The starting design is a 68-residue helical minibinder with no well-defined placement on its target, a DUF5072 family protein from Listeria. All structures and binding outcomes described here are computed predictions, and none comes from an assay.

Target sequence: MLERLSFTYIVQETVVRIEEQTDYPCLDFLPLRGEGAYFALETDEQEDVDSKTAWKTAYRYFIHAYAPTKAVLYAMIEQAEVSLRTKIALPPGYDIERQAGAGKQKMEMLAEDQFHAKIGFETVILHGDKMNF

Starting binder sequence: SEEEVERFARDIRRYIARRRARGALEPGSAEYRRLERPLSSPKRARRWYESPQARERFERALREALRQ

Predicted structure:
């Protein structure tokens, strides 16, 4: 059985994926104040998903998008969602069971030229086999 | 401005070169690829530049490079 990956590892790999597959920067924290168009990841929770056949951990997080216009915000959301349809890279021996949107999306105007969206996501990682499948 | 964005891109290249020379940045690594991302086009360089919080990744080295 492999050790559980740190949430930091999942965050860093997800940030890299978003920056590689979108046209926008991605932060691994929520800034108090920000400008321009960018993403930011916020950790939500980590949960062991106990099953009869496997050791799994669910990593739940939010992808925040900030943009000066709604049009840019919508383009960012689309690019981020497309970027995460392909599973992130993991060390040998780990496998992603699920990587997909989770929960509700929110959109709001924070200021005259600052729009924000919050998108829930989860990555479920298999890191041990309890028995033959 | 265009000039500021171009200077930002040059400073990132300088920062990468310094890290490489010290053996502190492996080619092909996630960190290397992420540092290179704003260099892939003028449009991306502007987007990183226009977001001070995104620029913070390079702030200290960029400031030192700007003083030289």
């Amino acid at each position: 059985m492999l050790e559980r990956l740190s949430f930091t590892y999942i965050v860093q790999e997800t940030v890299v994926r978003i920056e590689e597959q979108t046209d926008y920067p991605c932060l691994d924290f929520l800034p108090l104040r920000g400008e321009g168009a960018y993403f930011a990841l916020e950790t939500d929770e980590q949960e062991d998903v106990d099953s009869k056949t496997a050791w799994k951990t669910a990593y739940r997080y939010f992808i925040h998008a900030y943009a000066p216009t709604k049009a840019v915000l919508y383009a960012m959301i689309e690019q981020a969602e497309v970027s995460l349809r392909t599973k992130i890279a993991l060390p040998p021996g780990y496998d992603i069971e699920r990587q997909a949107g989770a929960g509700k999306q929110k959109m709001e105007m924070l200021a005259e030229d600052q729009f924000h969206a919050k998108i829930g996501f989860e990555t479920v990682i298999l890191h041990g086999d309890k028995m033959n499948f | 401005s265009e000039e500021e964005v171009e200077r930002f891109a040059r400073d990132i290249r300088r920062y990468i070169a310094r890290r490489r020379a010290r053996g502190a940045l492996e080619p092909g690594s996630a960190e290397y690829r992420r540092l290179e991302r704003p260099l892939s086009s003028p449009k991306r360089a502007r987007r990183w530049y226009e977001s001070p919080q995104a620029r913070e990744r390079f702030e200290r080295a960029l400031r030192e490079a700007l003083r030289q």

Each variant is made from and compared with the template, the best design so far, which is initially the starting design.

Carrying alanine 54 to lysine and glutamate 56 to aspartate, the binder is predicted to bind less well than the template. These substitutions add a positive charge to helix 4 and shorten one of its acidic side chains. Neither design settles on the target, so no particular contact explains the decline.

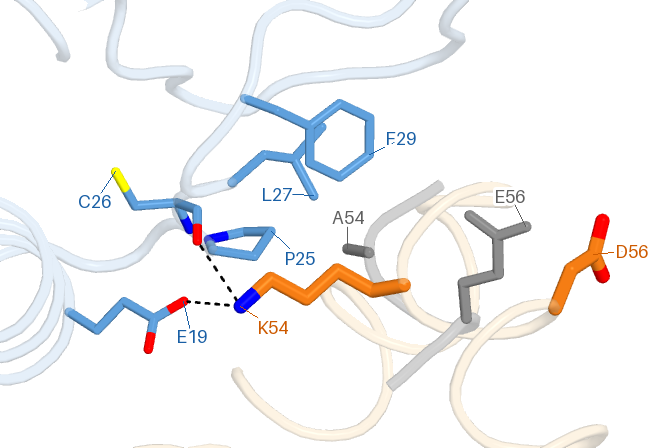
Alanine 54 to lysine and glutamate 56 to aspartate, with old side chains in gray, new ones in orange, and target residues including Pro25, Leu27 and Phe29 in blue. In every panel, a dashed line is a polar contact in that particular model; the text follows the consensus of the predictions, so the two can differ.

Changing arginine 33 to tyrosine and glutamate 56 to tryptophan weakens predicted binding. Aromatic rings replace charged groups in helices 2 and 4, but the binder's placement stays uncertain and the two effects cannot be separated.

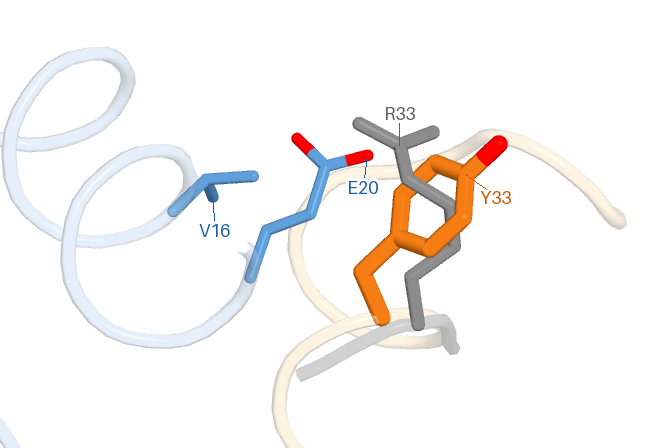
Arginine 33 to tyrosine, with target Val16 and Glu20.

The variant with tryptophan 48 to tyrosine and glutamate 50 to aspartate is modelled as a weaker binder. Both helix 3 side chains become smaller while keeping their aromatic or acidic character. There is no reliable interface in which to trace the loss.

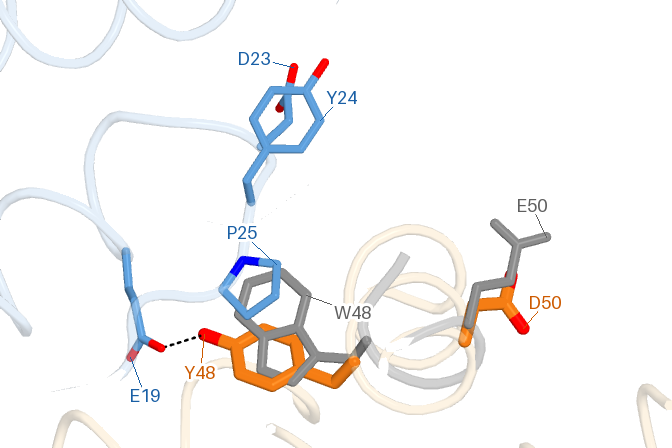
Tryptophan 48 to tyrosine and glutamate 50 to aspartate, with target Glu19, Asp23, Tyr24 and Pro25.

Introducing tryptophan 48 to tyrosine with glutamine 53 to asparagine keeps the predicted affinity about the same, and the template stands. The binding mode is still unresolved. Since Tyr48 also occurs in the preceding variant, that decline may stem from Asp50, although compensation here by the shorter amide at position 53 is also possible.

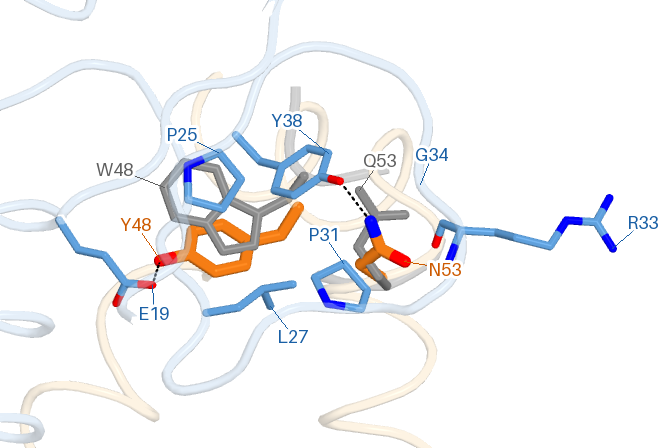
Tryptophan 48 to tyrosine and glutamine 53 to asparagine, with target residues including Glu19, Pro25, Leu27 and Tyr38.

Arginine 46 is changed to alanine and tyrosine 49 to phenylalanine, and the computed outcome is a decline in binding. Helix 3 loses a positive charge and a hydroxyl group. With neither design clearly docked, the cause remains open.

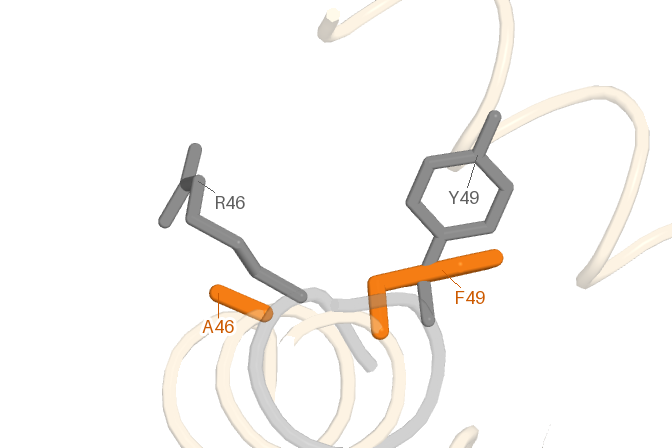
Arginine 46 to alanine and tyrosine 49 to phenylalanine, with the template overlaid on the variant's pose and no target residue near enough to show.

With glutamate 50 to leucine and glutamine 53 to arginine, the binder is impaired in predicted binding. Its net charge becomes more positive, which might seem to suit an acidic target, yet no definite binding site emerges.

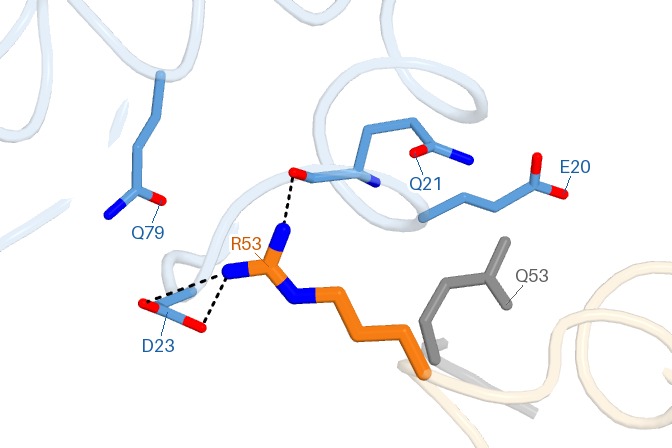
Glutamine 53 to arginine, with the template overlaid on the variant's pose beside target Glu20, Gln21, Asp23 and Gln79.

The expected effect of arginine 34 to glutamate and glutamate 50 to tyrosine is to weaken binding. One substitution reverses a charge in helix 2, and the other puts an aromatic ring in helix 3. The complex remains too uncertain to assign the loss to either.

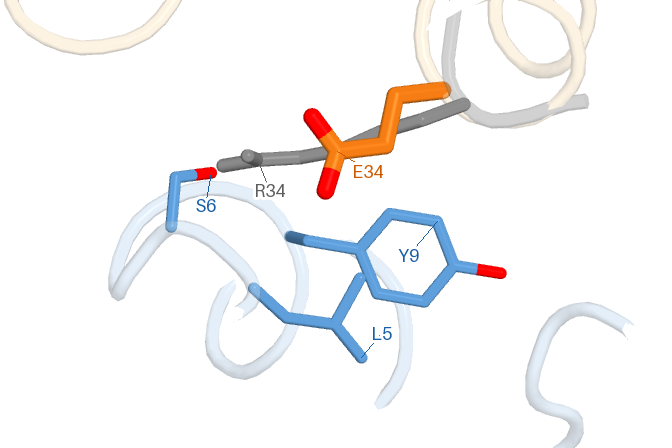
Arginine 34 to glutamate, with the template overlaid on the variant's pose beside target Leu5, Ser6 and Tyr9.

The variant combining lysine 43 to glutamate with alanine 54 to isoleucine is predicted to be a stronger binder and becomes the template. The binder now has a defined position, with helix 2 against the target helix bearing Val15, Val16 and Glu19. Binder Ile54, in helix 4, rests on Pro25 and Leu27 of a target loop, while Glu43 in helix 3 makes no lasting contact. A larger branched hydrocarbon plausibly anchors the binder on this nonpolar patch, though an indirect contribution from Glu43 cannot be excluded.

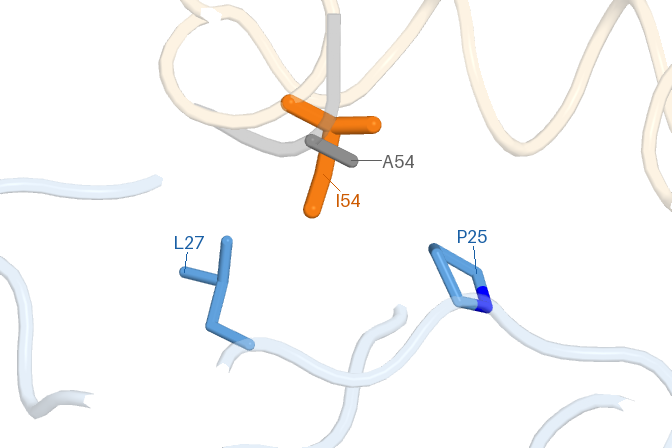
Alanine 54 to isoleucine, with target Pro25 and Leu27.

Introducing arginine 44 to leucine and glutamine 53 to glutamate sharply lowers the predicted affinity, and the defined placement is lost. In the template, binder Arg44 forms a salt bridge with target Asp23. Binder Gln53 lies against target Leu27, Gly34 and Tyr38 and hydrogen-bonds to the Glu35 backbone. Leucine cannot keep the salt bridge, and glutamate brings a negative charge near an acidic residue, so either could be responsible.

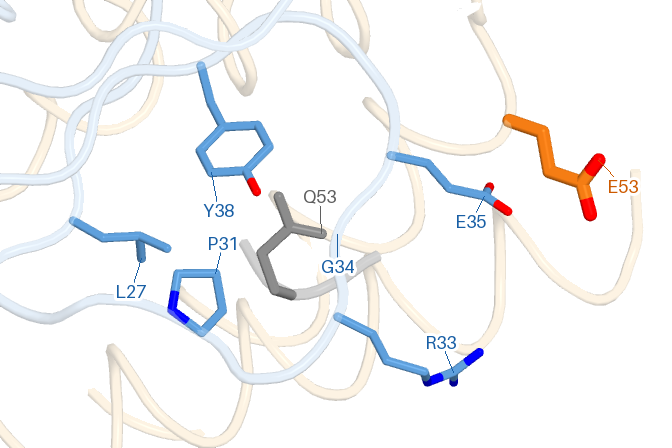
Glutamine 53 to glutamate, overlaid on the template's pose, with target residues including Leu27, Gly34, Glu35 and Tyr38.

Arginine 34 is changed to leucine and proline 52 to arginine, and the modelled outcome is a steep decline with no reliable docking. Binder Arg34 normally lies across target Val15 and Val16, pairs with Glu19 and hydrogen-bonds to the Cys26 backbone. Leucine could supply only the nonpolar part of this arrangement. Replacing binder Pro52, which meets target Glu35 at the start of helix 4, may add to the cost.

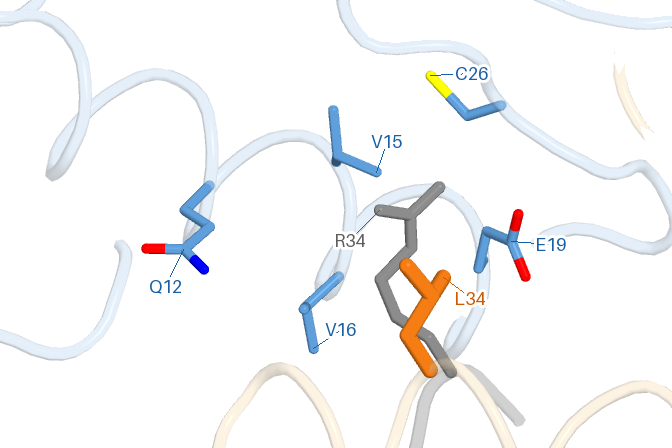
Arginine 34 to leucine, with target residues including Val15, Val16, Glu19 and Cys26.

Carrying arginine 34 to lysine and arginine 44 to methionine, the binder is severely impaired in computed binding and has no settled position. Lysine keeps the charge that pairs with target Glu19 but lacks arginine's broad array of hydrogen-bond donors, and may not reach the Cys26 backbone as well. Methionine also removes the salt bridge to target Asp23, so the effect of lysine alone is unknown.

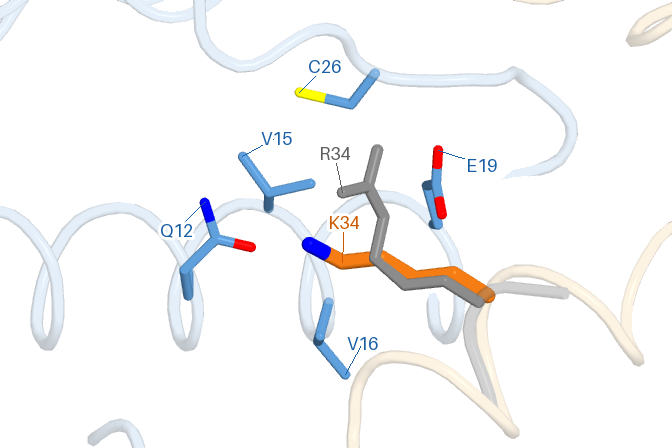
Arginine 34 to lysine, overlaid on the template's pose, with target residues including Val15, Val16, Glu19 and Cys26.

Changing arginine 37 to alanine and arginine 44 to lysine strengthens predicted binding, and both are carried forward. In helix 2, binder Arg37 contacts target Glu19 and Glu20 and hydrogen-bonds to their backbones and that of Thr22, whereas Ala37 simply rests against Glu19. Position 44 gives up its salt bridge to target Asp23, and the lysine bonds instead to the backbones of Glu19 and Thr22. The substitutions may cooperate, with alanine making room for lysine at the end of the target helix, where exposed carbonyl groups suit a positive charge.

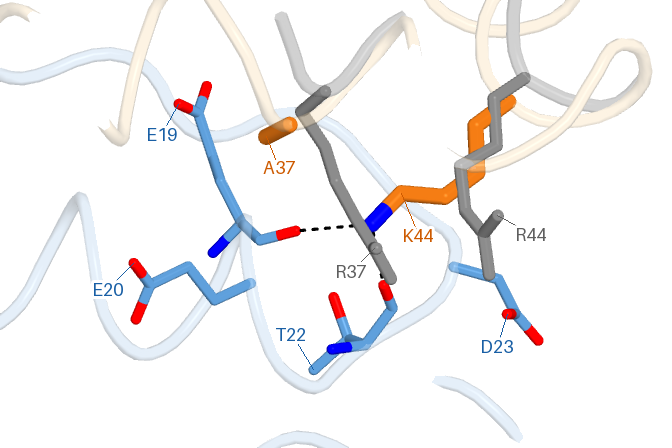
Arginine 37 to alanine and arginine 44 to lysine, with target Glu19, Glu20, Thr22 and Asp23.

The variant with tyrosine 15 to glutamate and serine 51 to asparagine is expected to be a weaker binder. Position 15, in helix 1, makes no persistent target contact in either form. In the loop before helix 4, binder Ser51 hydrogen-bonds to the target Glu35 backbone, whereas Asn51 only grazes Glu35 and Tyr38. Binder Arg34, Pro52 and Gln53 also lose packing against target Glu19, Glu35 and Gly34, respectively, suggesting a looser fit.

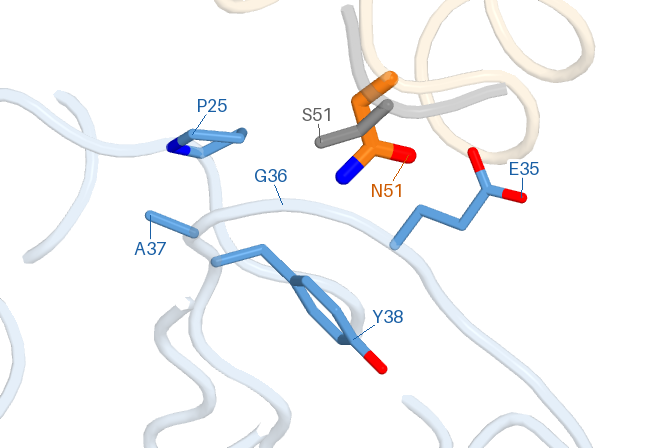
Serine 51 to asparagine, with target residues including Pro25, Glu35 and Tyr38.

Introducing serine 51 to asparagine with alanine 65 to leucine raises the predicted affinity, making this the template. Asn51 again gives up the backbone bond and only brushes target Pro25, Glu35 and Tyr38. Binder Gln53 gains contact with target Pro31 but loses Gly34 and its bond to the Glu35 backbone. Position 65 stays out of the interface, so the contacts do not readily explain the gain. Because both variants share Asn51, their opposite outcomes probably reflect positions 15 and 65, perhaps through the binder's own fold.

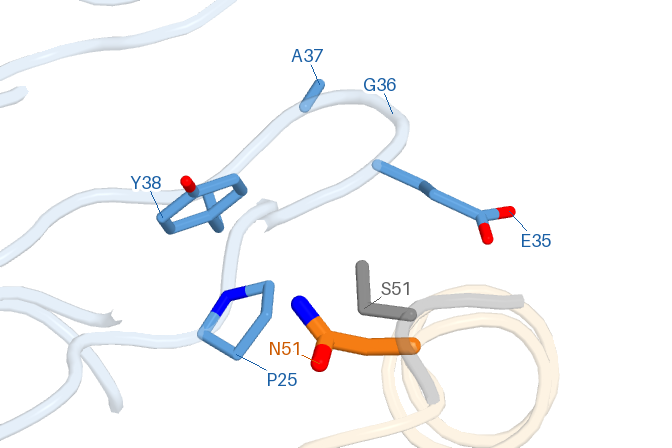
Serine 51 to asparagine, beside target Pro25 and the stretch from Glu35 to Tyr38.

With arginine 33 to tyrosine and alanine 37 to glutamate, the binder is predicted to bind far less well and no longer docks clearly. Binder Arg33 in the template forms salt bridges with target Glu13 and Glu20 and leans on Val16. Tyrosine cannot replace those charge pairs, and Glu37 would put an acid against target Glu19. Both substitutions probably match this acidic helix poorly.

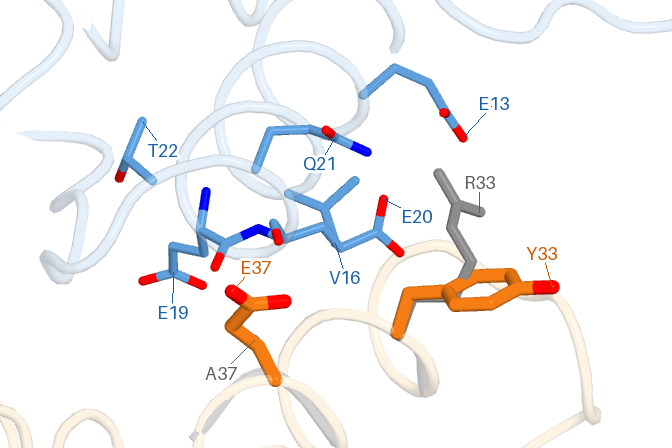
Arginine 33 to tyrosine and alanine 37 to glutamate, overlaid on the template's pose, with target residues including Glu13, Val16, Glu19 and Glu20.

The computed effect of arginine 34 to glutamine and alanine 37 to glutamate is to weaken binding greatly, leaving the placement unresolved. Glutamine can donate hydrogen bonds but cannot keep the salt bridges that binder Arg34 makes with target Glu19 and Asp28 in this template. Glu37 is common to this loss and the preceding one, consistent with repulsion from target Glu19, but each variant also removes an interface arginine.

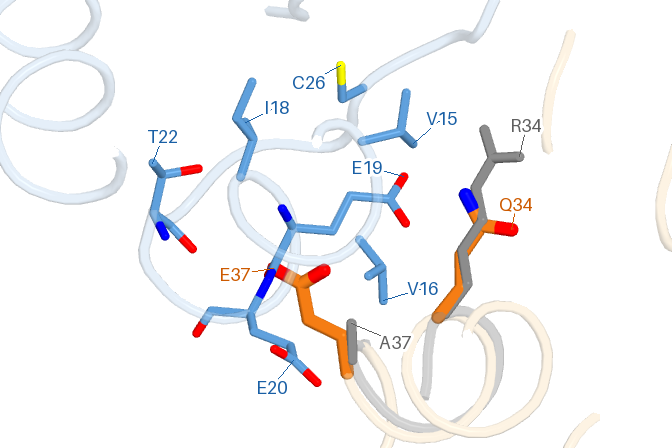
Arginine 34 to glutamine and alanine 37 to glutamate, overlaid on the template's pose, with target residues including Val15, Val16, Glu19 and Cys26.

The variant combining alanine 45 to proline with glutamine 53 to valine is modelled as a stronger binder, and both substitutions join the template. Val53 keeps the contact with target Leu27 but gives up those of glutamine with Pro31 and the backbone of target Arg33. Position 45, in helix 3, has no steady contact before or after. Elsewhere, binder Lys44 gains a bond to the target Glu20 backbone, while binder Ala30 leaves target Gln12 and binder Arg57 loses its salt bridge to target Asp28. Valine may better suit the nonpolar Leu27, or proline may adjust the helix beside Lys44, but their contributions are not separated.

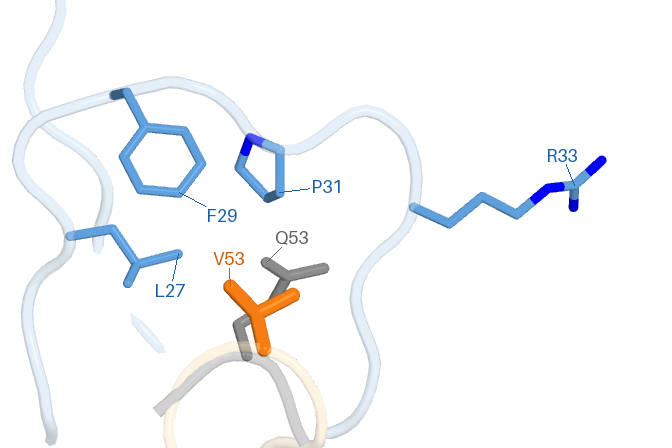
Glutamine 53 to valine, with target Leu27, Phe29, Pro31 and Arg33.

Introducing alanine 37 to arginine and lysine 44 to arginine lowers the predicted affinity steeply, and the binder loses its defined position. The original arginines replace the compact Ala37 contact with target Glu19 and the Lys44 bonds to the backbones of target Glu19, Glu20 and Thr22. Two bulky cations may crowd this site. An earlier template docks with both, however, so the size of the penalty probably depends on the substitutions acquired since.

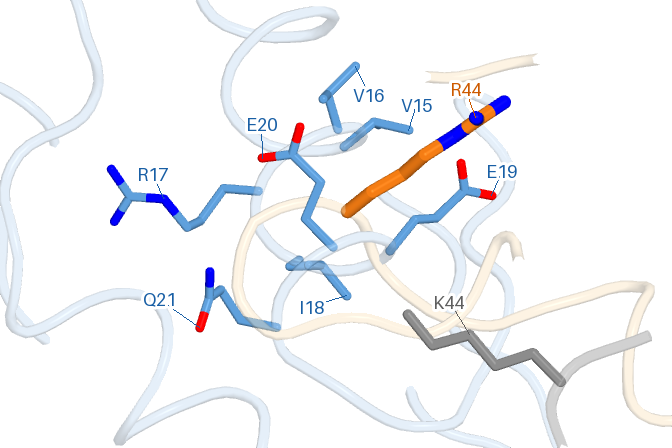
Lysine 44 to arginine, overlaid on the template's pose, with target residues Val15 to Gln21.

Arginine 13 and arginine 60 are each changed to glutamate, and the predicted outcome is a large decline in binding, with no clear placement. Neither arginine, in helices 1 and 4 respectively, consistently touches the target, so direct contacts do not account for it. The charge reversals may reduce long-range attraction to the acidic target or disturb the binder's fold.

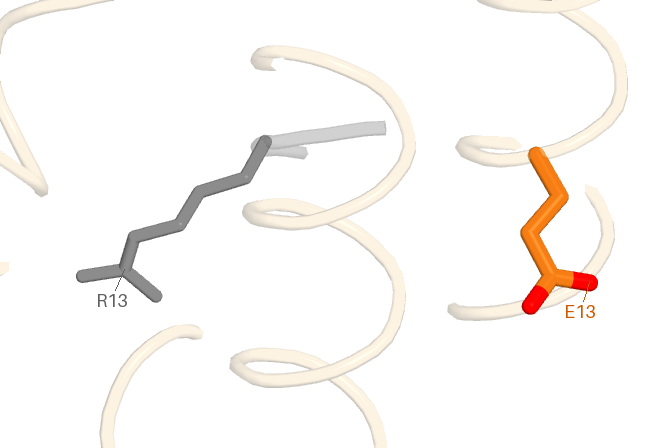
Arginine 13 to glutamate, overlaid on the template's pose, with no target residue near enough to show.

The best design overall is the template that gains Pro45 and Val53, and it also carries Ala37, Glu43, Lys44, Asn51, Ile54 and Leu65 from earlier variants. It is predicted to bind far better than the starting design, through a well-defined interface.

Final binder sequence: SEEEVERFARDIRRYIARRRARGALEPGSAEYRRLEAPLSSPEKPRRWYENPVIRERFERALRELLRQ

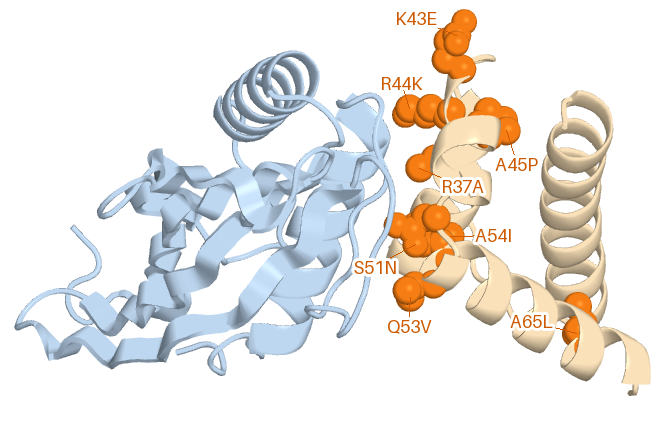
The final complex, with the target in pale blue, the binder in pale orange and side chains that differ from the starting design as orange spheres.

The predictions favor a binder that brings positive side chains to the target's acidic helix and nonpolar ones to the loop that follows. In helix 2, arginine suits positions 33 and 34 by combining charge with packing. Binder Arg33 pairs with target Glu13 and Glu20 over Val16, while Arg34 covers target Val15 and Val16, pairs with Glu19 and bonds to the Cys26 backbone. A small residue at 37 is favored together with lysine at 44, which bonds to the backbone at the end of the target helix.

Along the loop, binder Arg47 pairs with target Asp23, and binder Trp48 lies against target Glu19, Tyr24 and Pro25, although no variant isolates the need for either. In helix 4, branched nonpolar residues are favored at 53 and 54, with Val53 on target Leu27 and Ile54 on Pro25 and Leu27. Binder Pro52 and Arg57 flank them, meeting target Glu35 and Phe29, respectively.

The predictions disfavor variants that replace Arg33 or Arg34, make position 44 nonpolar, restore arginine at both 37 and 44, or put glutamate at 37 or 53. Reversing the charges at 13 and 60 together is also costly, despite their lack of steady target contact. Because every variant changes two residues, these preferences are best supported in the combinations described.